How does a small protein hold a surface where oily side chains sit among charges? That was the problem posed by a DUF433 domain-containing protein from Chloroflexota: covering its hydrophobic patches risks cutting charged neighbours off from water. The structures and binding effects that follow were all computed, and none was measured.

The target sequence: MSAPAIAGYRYITSVPEISGGRPIIRGTRTPVKTIVGYYKMGLSVEEILEGLPHLTPAQVYEALSYYHDHQAEIERDIEESRVERLIERYGLEVTADGRIVAQEDRES

The starting minibinder, 91 residues long: MSYIEKLKKREGDFSFLIFGRSIGEEELLELIEKKKPFSISVSALLNAAKKILKKHIKRVAKSEEEEKENIKELEEAMEKEKEDFLKRIVQ

Backbone model:
């Protein structure tokens, strides 16, 4: 079951339960920001597909098209998803030996 | 100009490139979204980014010698970035 695509796109959707409602490839859990991150590192579409083999070229190209029309949104998604920001937002612990840890919430 | 210096000119901040645009943050997000306790090393997150950048190095290197040099440079830069990251977060 997949949510309807965003108007003007065949493969891009948003589901509140996935990636905090950020744009994703319809029918997957793969955010547009993740595809864009690979692209901005200099990877080709072929190399992106090797790392994300569940996708098709059409899906990757449409995610990149979406990015170019919504750059501010996707750049914000990328910034908000940085590991440092996730540690802060979700109250994660980082141990002295370099592990990121999440515990069950406790009553306080 | 070295591989890392070229990459920095394209993307700016190497830390942002590694931690803000790579598989590492996606792995962490997936663990968070499962809403269960977890423990994952920063090194494991960096390894995902390292694999991706090694593929890029293999594609763009002009020779096996250049590929090996770029991989060594990448590994040194990532180790330094891990150290710098831990200093920022643990402090």
């Amino acid at each position: 079951m997949s949510a309807p695509a965003i108007a003007g796109y065949r493969y891009i959707t948003s589901v509140p339960e996935i990636s905090g409602g950020r744009p994703i490839i319809r029918g997957t859990r793969t955010p547009v920001k993740t595809i864009v991150g690979y692209y901005k590192m200099g990877l080709s579409v072929e190399e992106i597909l090797e790392g994300l083999p569940h996708l098709t070229p059409a899906q990757v190209y449409e995610a990149l098209s979406y990015y170019h029309d919504h750059q501010a949104e996707i750049e914000r998604d990328i910034e908000e998803s940085r590991v440092e920001r996730l540690i802060e937002r979700y109250g994660l612990e980082v141990t002295a030996d370099g592990r990121i840890v999440a515990q069950e919430d406790r009553e306080s | 100009m070295s591989y890392i210096e070229k990459l920095k000119k394209r993307e700016g901040d190497f830390s942002f490139l590694i931690f803000g645009r790579s598989i590492g943050e996606e792995e962490l997000l997936e663990l968070i979204e499962k809403k269960k306790p977890f423990s994952i090393s920063v090194s494991a997150l960096l390894n995902a980014a390292k694999k991706i950048l090694k593929k890029h190095i293999k594609r763009v290197a002009k020779s096996e010698e250049e590929e090996k040099e770029n991989i060594k440079e990448l590994e040194e830069a990532m180790e330094k970035e891990k150290e710098d990251f831990l200093k920022r977060i643990v402090q």

The target offered one hydrophobic patch around Y38, M41 and L43, and another around V83, L86 and I100. The binder lay across both and paired a short strand with the target's backbone. Each variant carried a swap in the binder and was compared with the incumbent, the best design so far.

## Variant 1: G20->S

G20, in the binder's second helix, only grazed target I78 and R82. With serine there, the design ranked about the same, and the start remained the incumbent. S20 made no lasting contact, so its hydroxyl apparently found no useful partner.

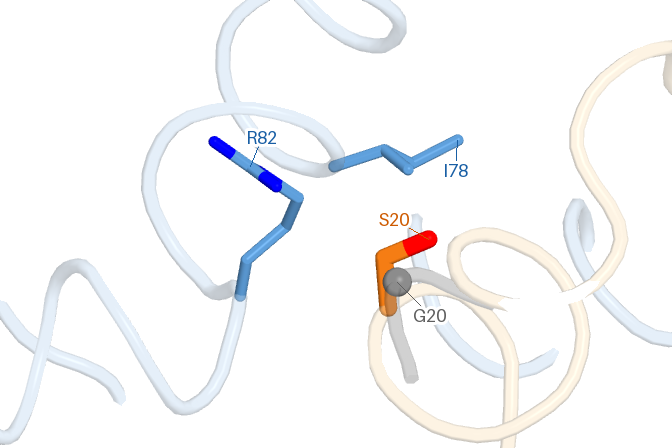
G20->S near target I78 and R82, with the old residue in gray, the new one in orange and the target's residues in blue. These views use one predicted model apiece and draw its polar contacts as dashes; the text goes by what most predictions agree on, which may be fewer bonds.

## Variant 2: I18->D

In the same helix, I18 had no consistent contact with the target. Aspartate ranked far better, and this variant became the incumbent.

D18 lay against target R82, formed a salt bridge with it, and hydrogen-bonded to the backbone of target V83. A carboxylate can both pair with arginine and accept a backbone hydrogen bond, which isoleucine cannot, and that probably drove the gain. The pose also shifted, bringing binder L7 onto target M41 and binder R10 to target Y39 and G42, while binder F16 and L17 left their earlier partners. Some of the benefit may have come from this rearrangement.

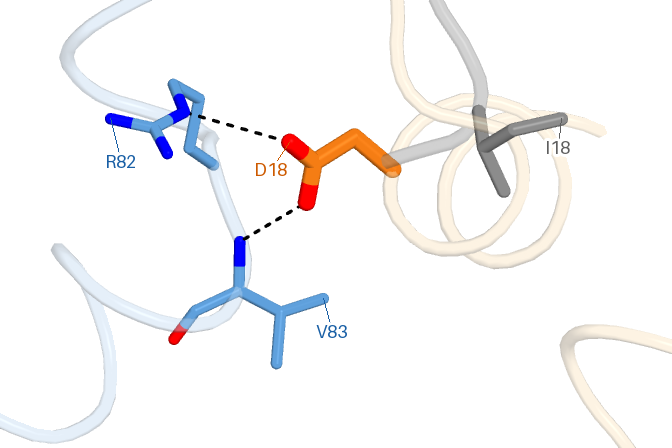
I18->D with target R82 and V83, the old binder superimposed on the new pose.

## Variant 3: E11->M

E11, in the binder's first helix, hydrogen-bonded through its backbone to target K40. The swap made the design more likely to bind, by the model, and M11 was carried forward alongside D18.

M11 rested against target M41. Nearby, binder R10 gained contact with target K40, and binder F14 with target G37 and K40. A flexible, nonpolar side chain plausibly suited the M41 patch better than a charged one.

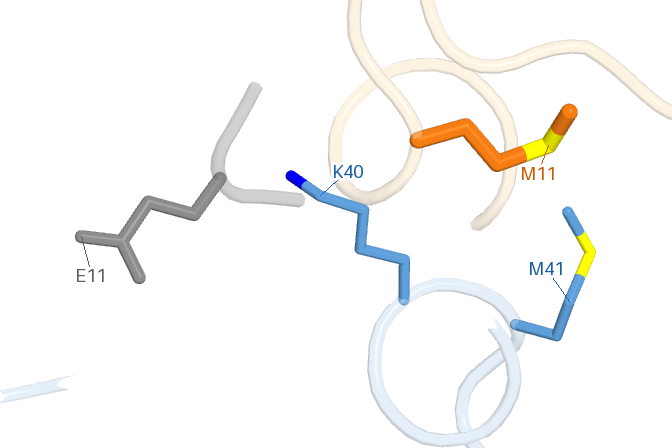
E11->M beside target K40 and M41.

## Variant 4: S39->Q

On the binder's strand, S39 hydrogen-bonded to target R99. Glutamine left the ranking essentially unchanged, so serine stayed. Q39 kept that bond and leaned on target R99 and V101, but binder F38 lost its contact with V101, suggesting an even trade.

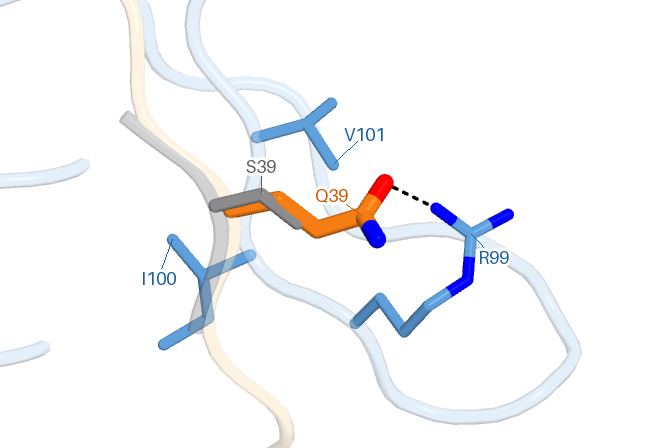
S39->Q alongside target R99, I100 and V101.

## Variant 5: L31->V

L31, in the binder's third helix, had no regular partner on the target. The valine variant ranked level with the incumbent and was set aside. V31 found no partner either, so the smaller side chain presumably altered little at the interface.

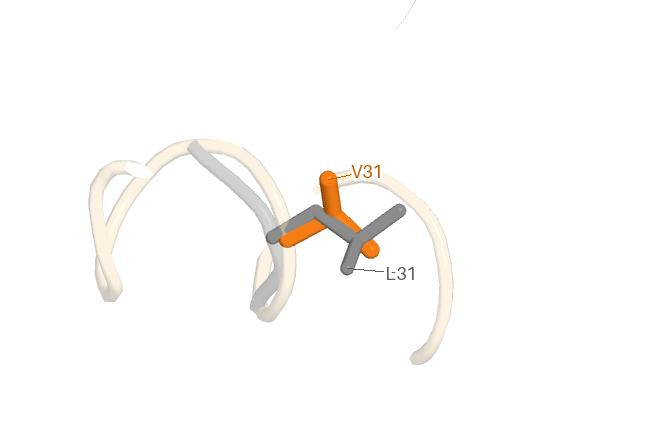
L31->V, with no target residue near enough to show.

## Variant 6: F14->Q

From a binder loop, F14 covered target G37, K40, M41 and I78. By the model, glutamine made binding neither more nor less likely, and the incumbent held.

Q14 retained only M41. Elsewhere, binder G24 gained a hydrogen bond to target Y38, and binder E25 to target T30 and H54, which may have offset the lost packing.

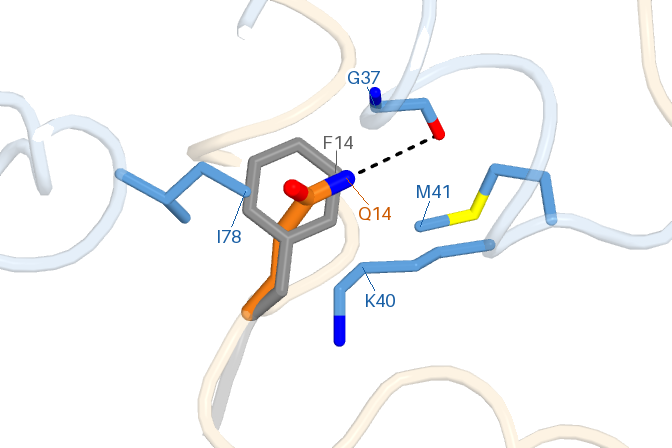
F14->Q among target G37, K40, M41 and I78.

## Variant 7: V90->A

Near the binder's C terminus, V90 touched target V94. Trimming it to alanine made no real difference to the ranking, and valine was retained. A90 lost the contact, which suggests that it contributed little.

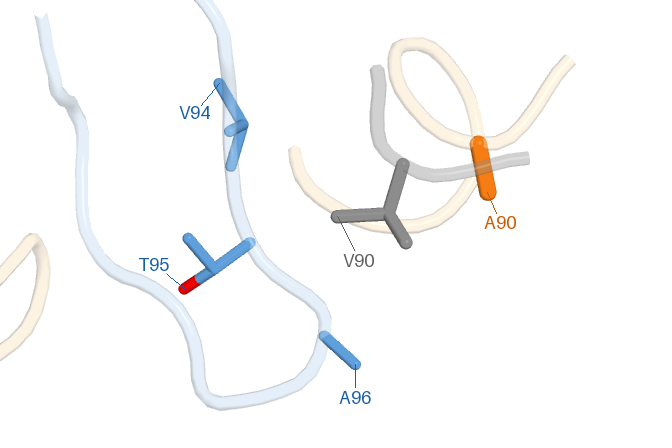
V90->A near target V94, T95 and A96.

## Variant 8: F14->L

This swap replaced the binder ring lying over target G37, K40, M41 and I78 with leucine. The result was roughly a tie, so F14 stayed. L14 reached just K40 and M41. Taken with the glutamine variant, this implied that the ring's wider reach was dispensable.

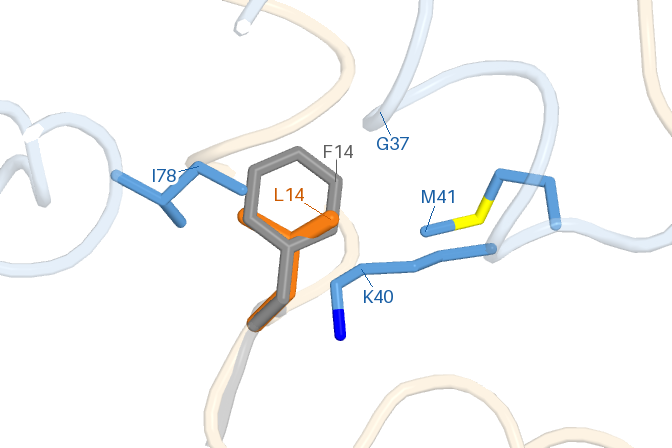
F14->L with target G37, K40, M41 and I78.

## Variant 9: F19->W

F19, in the binder's second helix, sat against target G37, Y38 and M41. Tryptophan ranked on a par with it and was not adopted. The larger ring kept those partners and added target L43, but binder I52 lost L43 and binder I23 lost Y38. The packing seems merely to have been redistributed.

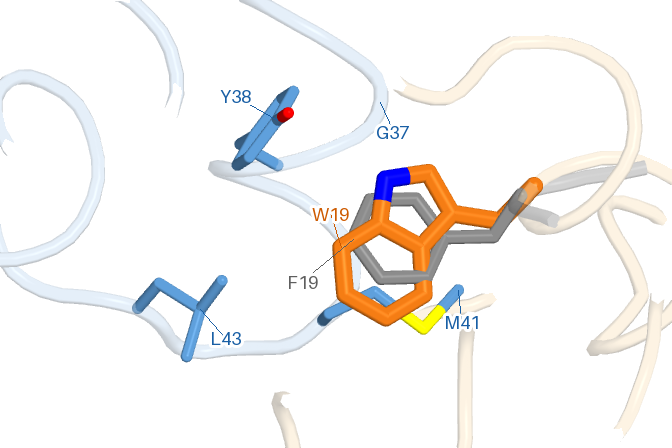
F19->W against target G37, Y38, M41 and L43.

## Variant 10: L45->V

L45, in the binder's fourth helix, just brushed target I100. The ranking hardly moved with valine, and the incumbent stood. V45 had no persistent target contact, and although salt bridges rearranged elsewhere, there was probably little to lose at this position.

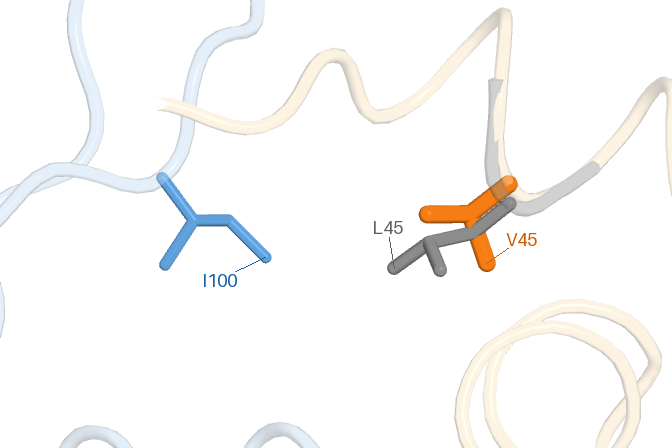
L45->V near target I100.

## Variant 11: K35->L

The binder's loop residue K35 made only glancing contact with target Y90. The leucine variant was about as likely to bind, by the model, and was not kept. L35 did not settle onto the target, so its hydrophobic surface apparently went unused.

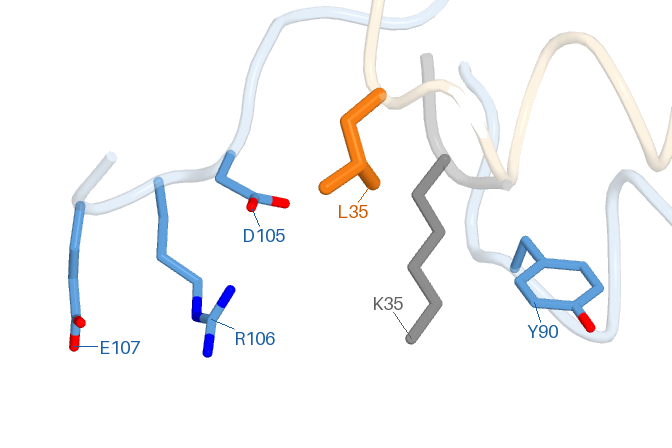
K35->L with target Y90, D105, R106 and E107.

## Variant 12: I89->V

In the binder's fifth helix, I89 nestled against target E84, I87 and V94. Valine ranked much the same, leaving the incumbent in place. Shorter by a methyl group, V89 held E84 and V94 but gave up I87, a contact that appeared expendable.

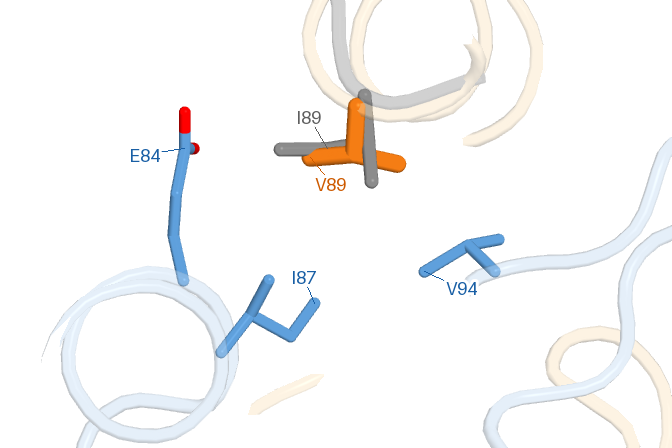
I89->V beside target E84, I87 and V94.

## Variant 13: R59->K

R59, in the binder's fourth helix, formed salt bridges with target E47 and E50. Lysine ranked neither better nor worse, so arginine remained. K59 still touched E47 but bridged only to E50. Keeping a positive charge beside this acidic patch may have been enough.

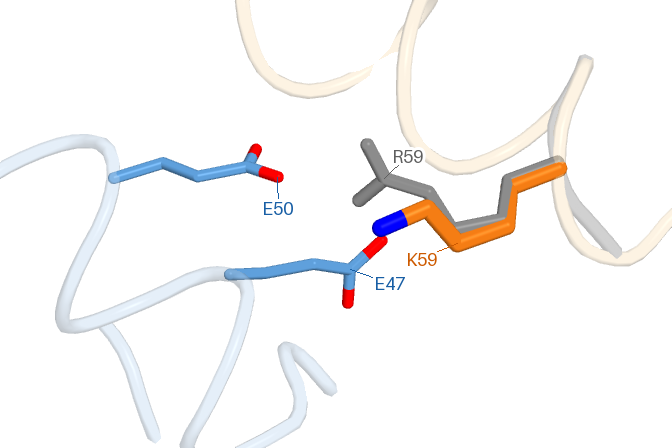
R59->K facing target E47 and E50.

## Variant 14: I40->M

Binder I40 paired with target I100 through a hydrogen bond between their backbones. Predicted binding was about equally likely with methionine, and the swap was dropped. M40 preserved the bond and added packing against I100. The main chain, common to both residues, probably did the important work.

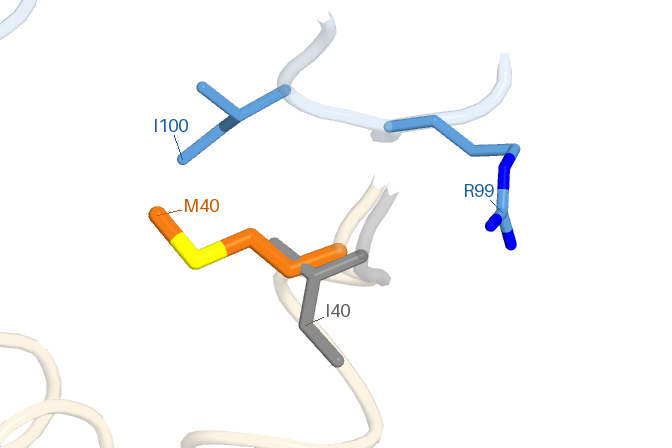
I40->M alongside target R99 and I100.

## Variant 15: L31->E

This swap put a charge at binder L31, which had no stable hold on the target. The variant ranked alongside the incumbent without replacing it. E31 also stayed unengaged, which, as with valine, fit a position outside the working interface.

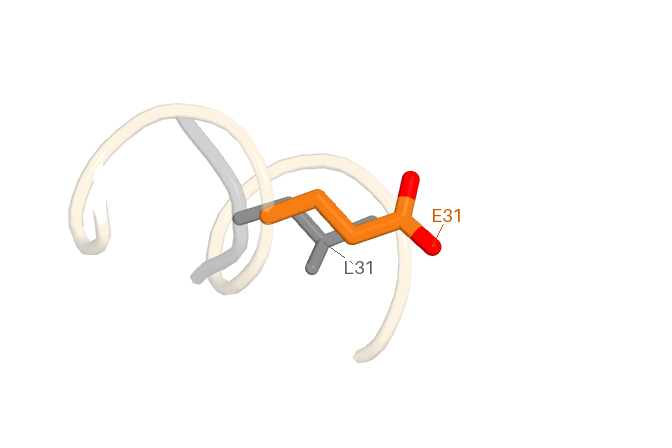
L31->E, with no target residue within drawing range.

## Variant 16: P37->Q

Just before the binder's strand, P37 skimmed target A102, Q103 and E104. Glutamine brought no appreciable change in rank, and proline stayed. Q37 lay against Q103 and E104, but contact with this polar loop near the target's end may have been worth little.

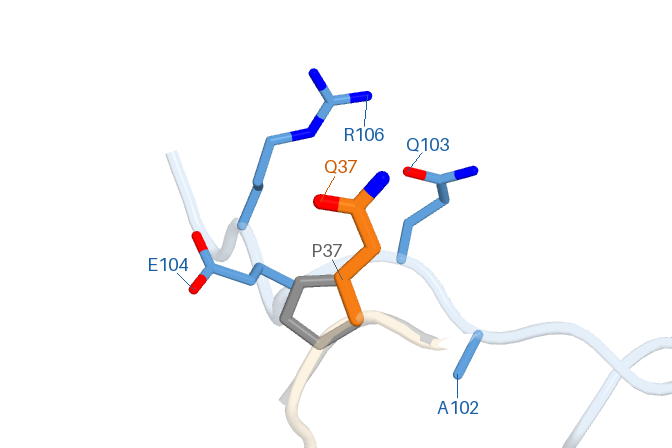
P37->Q near target A102, Q103, E104 and R106.

## What the predictions favored

The best design overall was variant 3, carrying I18->D and E11->M. It ranked far better than the start, and its interface was predicted with confidence.

Its sequence: MSYIEKLKKRMGDFSFLDFGRSIGEEELLELIEKKKPFSISVSALLNAAKKILKKHIKRVAKSEEEEKENIKELEEAMEKEKEDFLKRIVQ

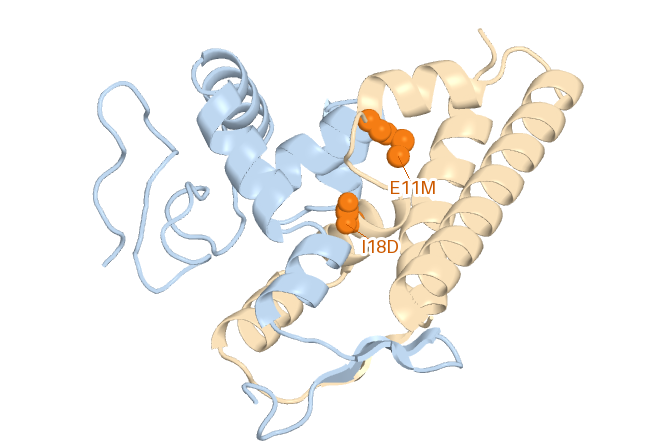
The whole final complex, with the target in pale blue, the binder in pale orange and the side chains from I18->D and E11->M as orange spheres.

Above all, the predictions favored aspartate at binder position 18, meeting target R82 and the backbone of V83. Next came a nonpolar side chain, methionine, at position 11, joining binder L7, F14, F16, F19 and L53 around target M41.

The rest of the modelled interface followed the same matching of chemistry, though many of its positions were never varied. Binder F38, I40 and V42 made backbone hydrogen bonds to target A102, I100 and G98. Hydrophobic binder L29, I32 and F85 covered the target helix running from V83 to Y90, and either arginine or lysine served at binder position 59, opposite target E47 and E50.

The choices to avoid, by these predictions, were isoleucine at binder position 18 and glutamate at 11. Nor did extra contact alone earn a better rank, since larger side chains at binder positions 19, 37, 39 and 40 touched more of the target without a predicted gain.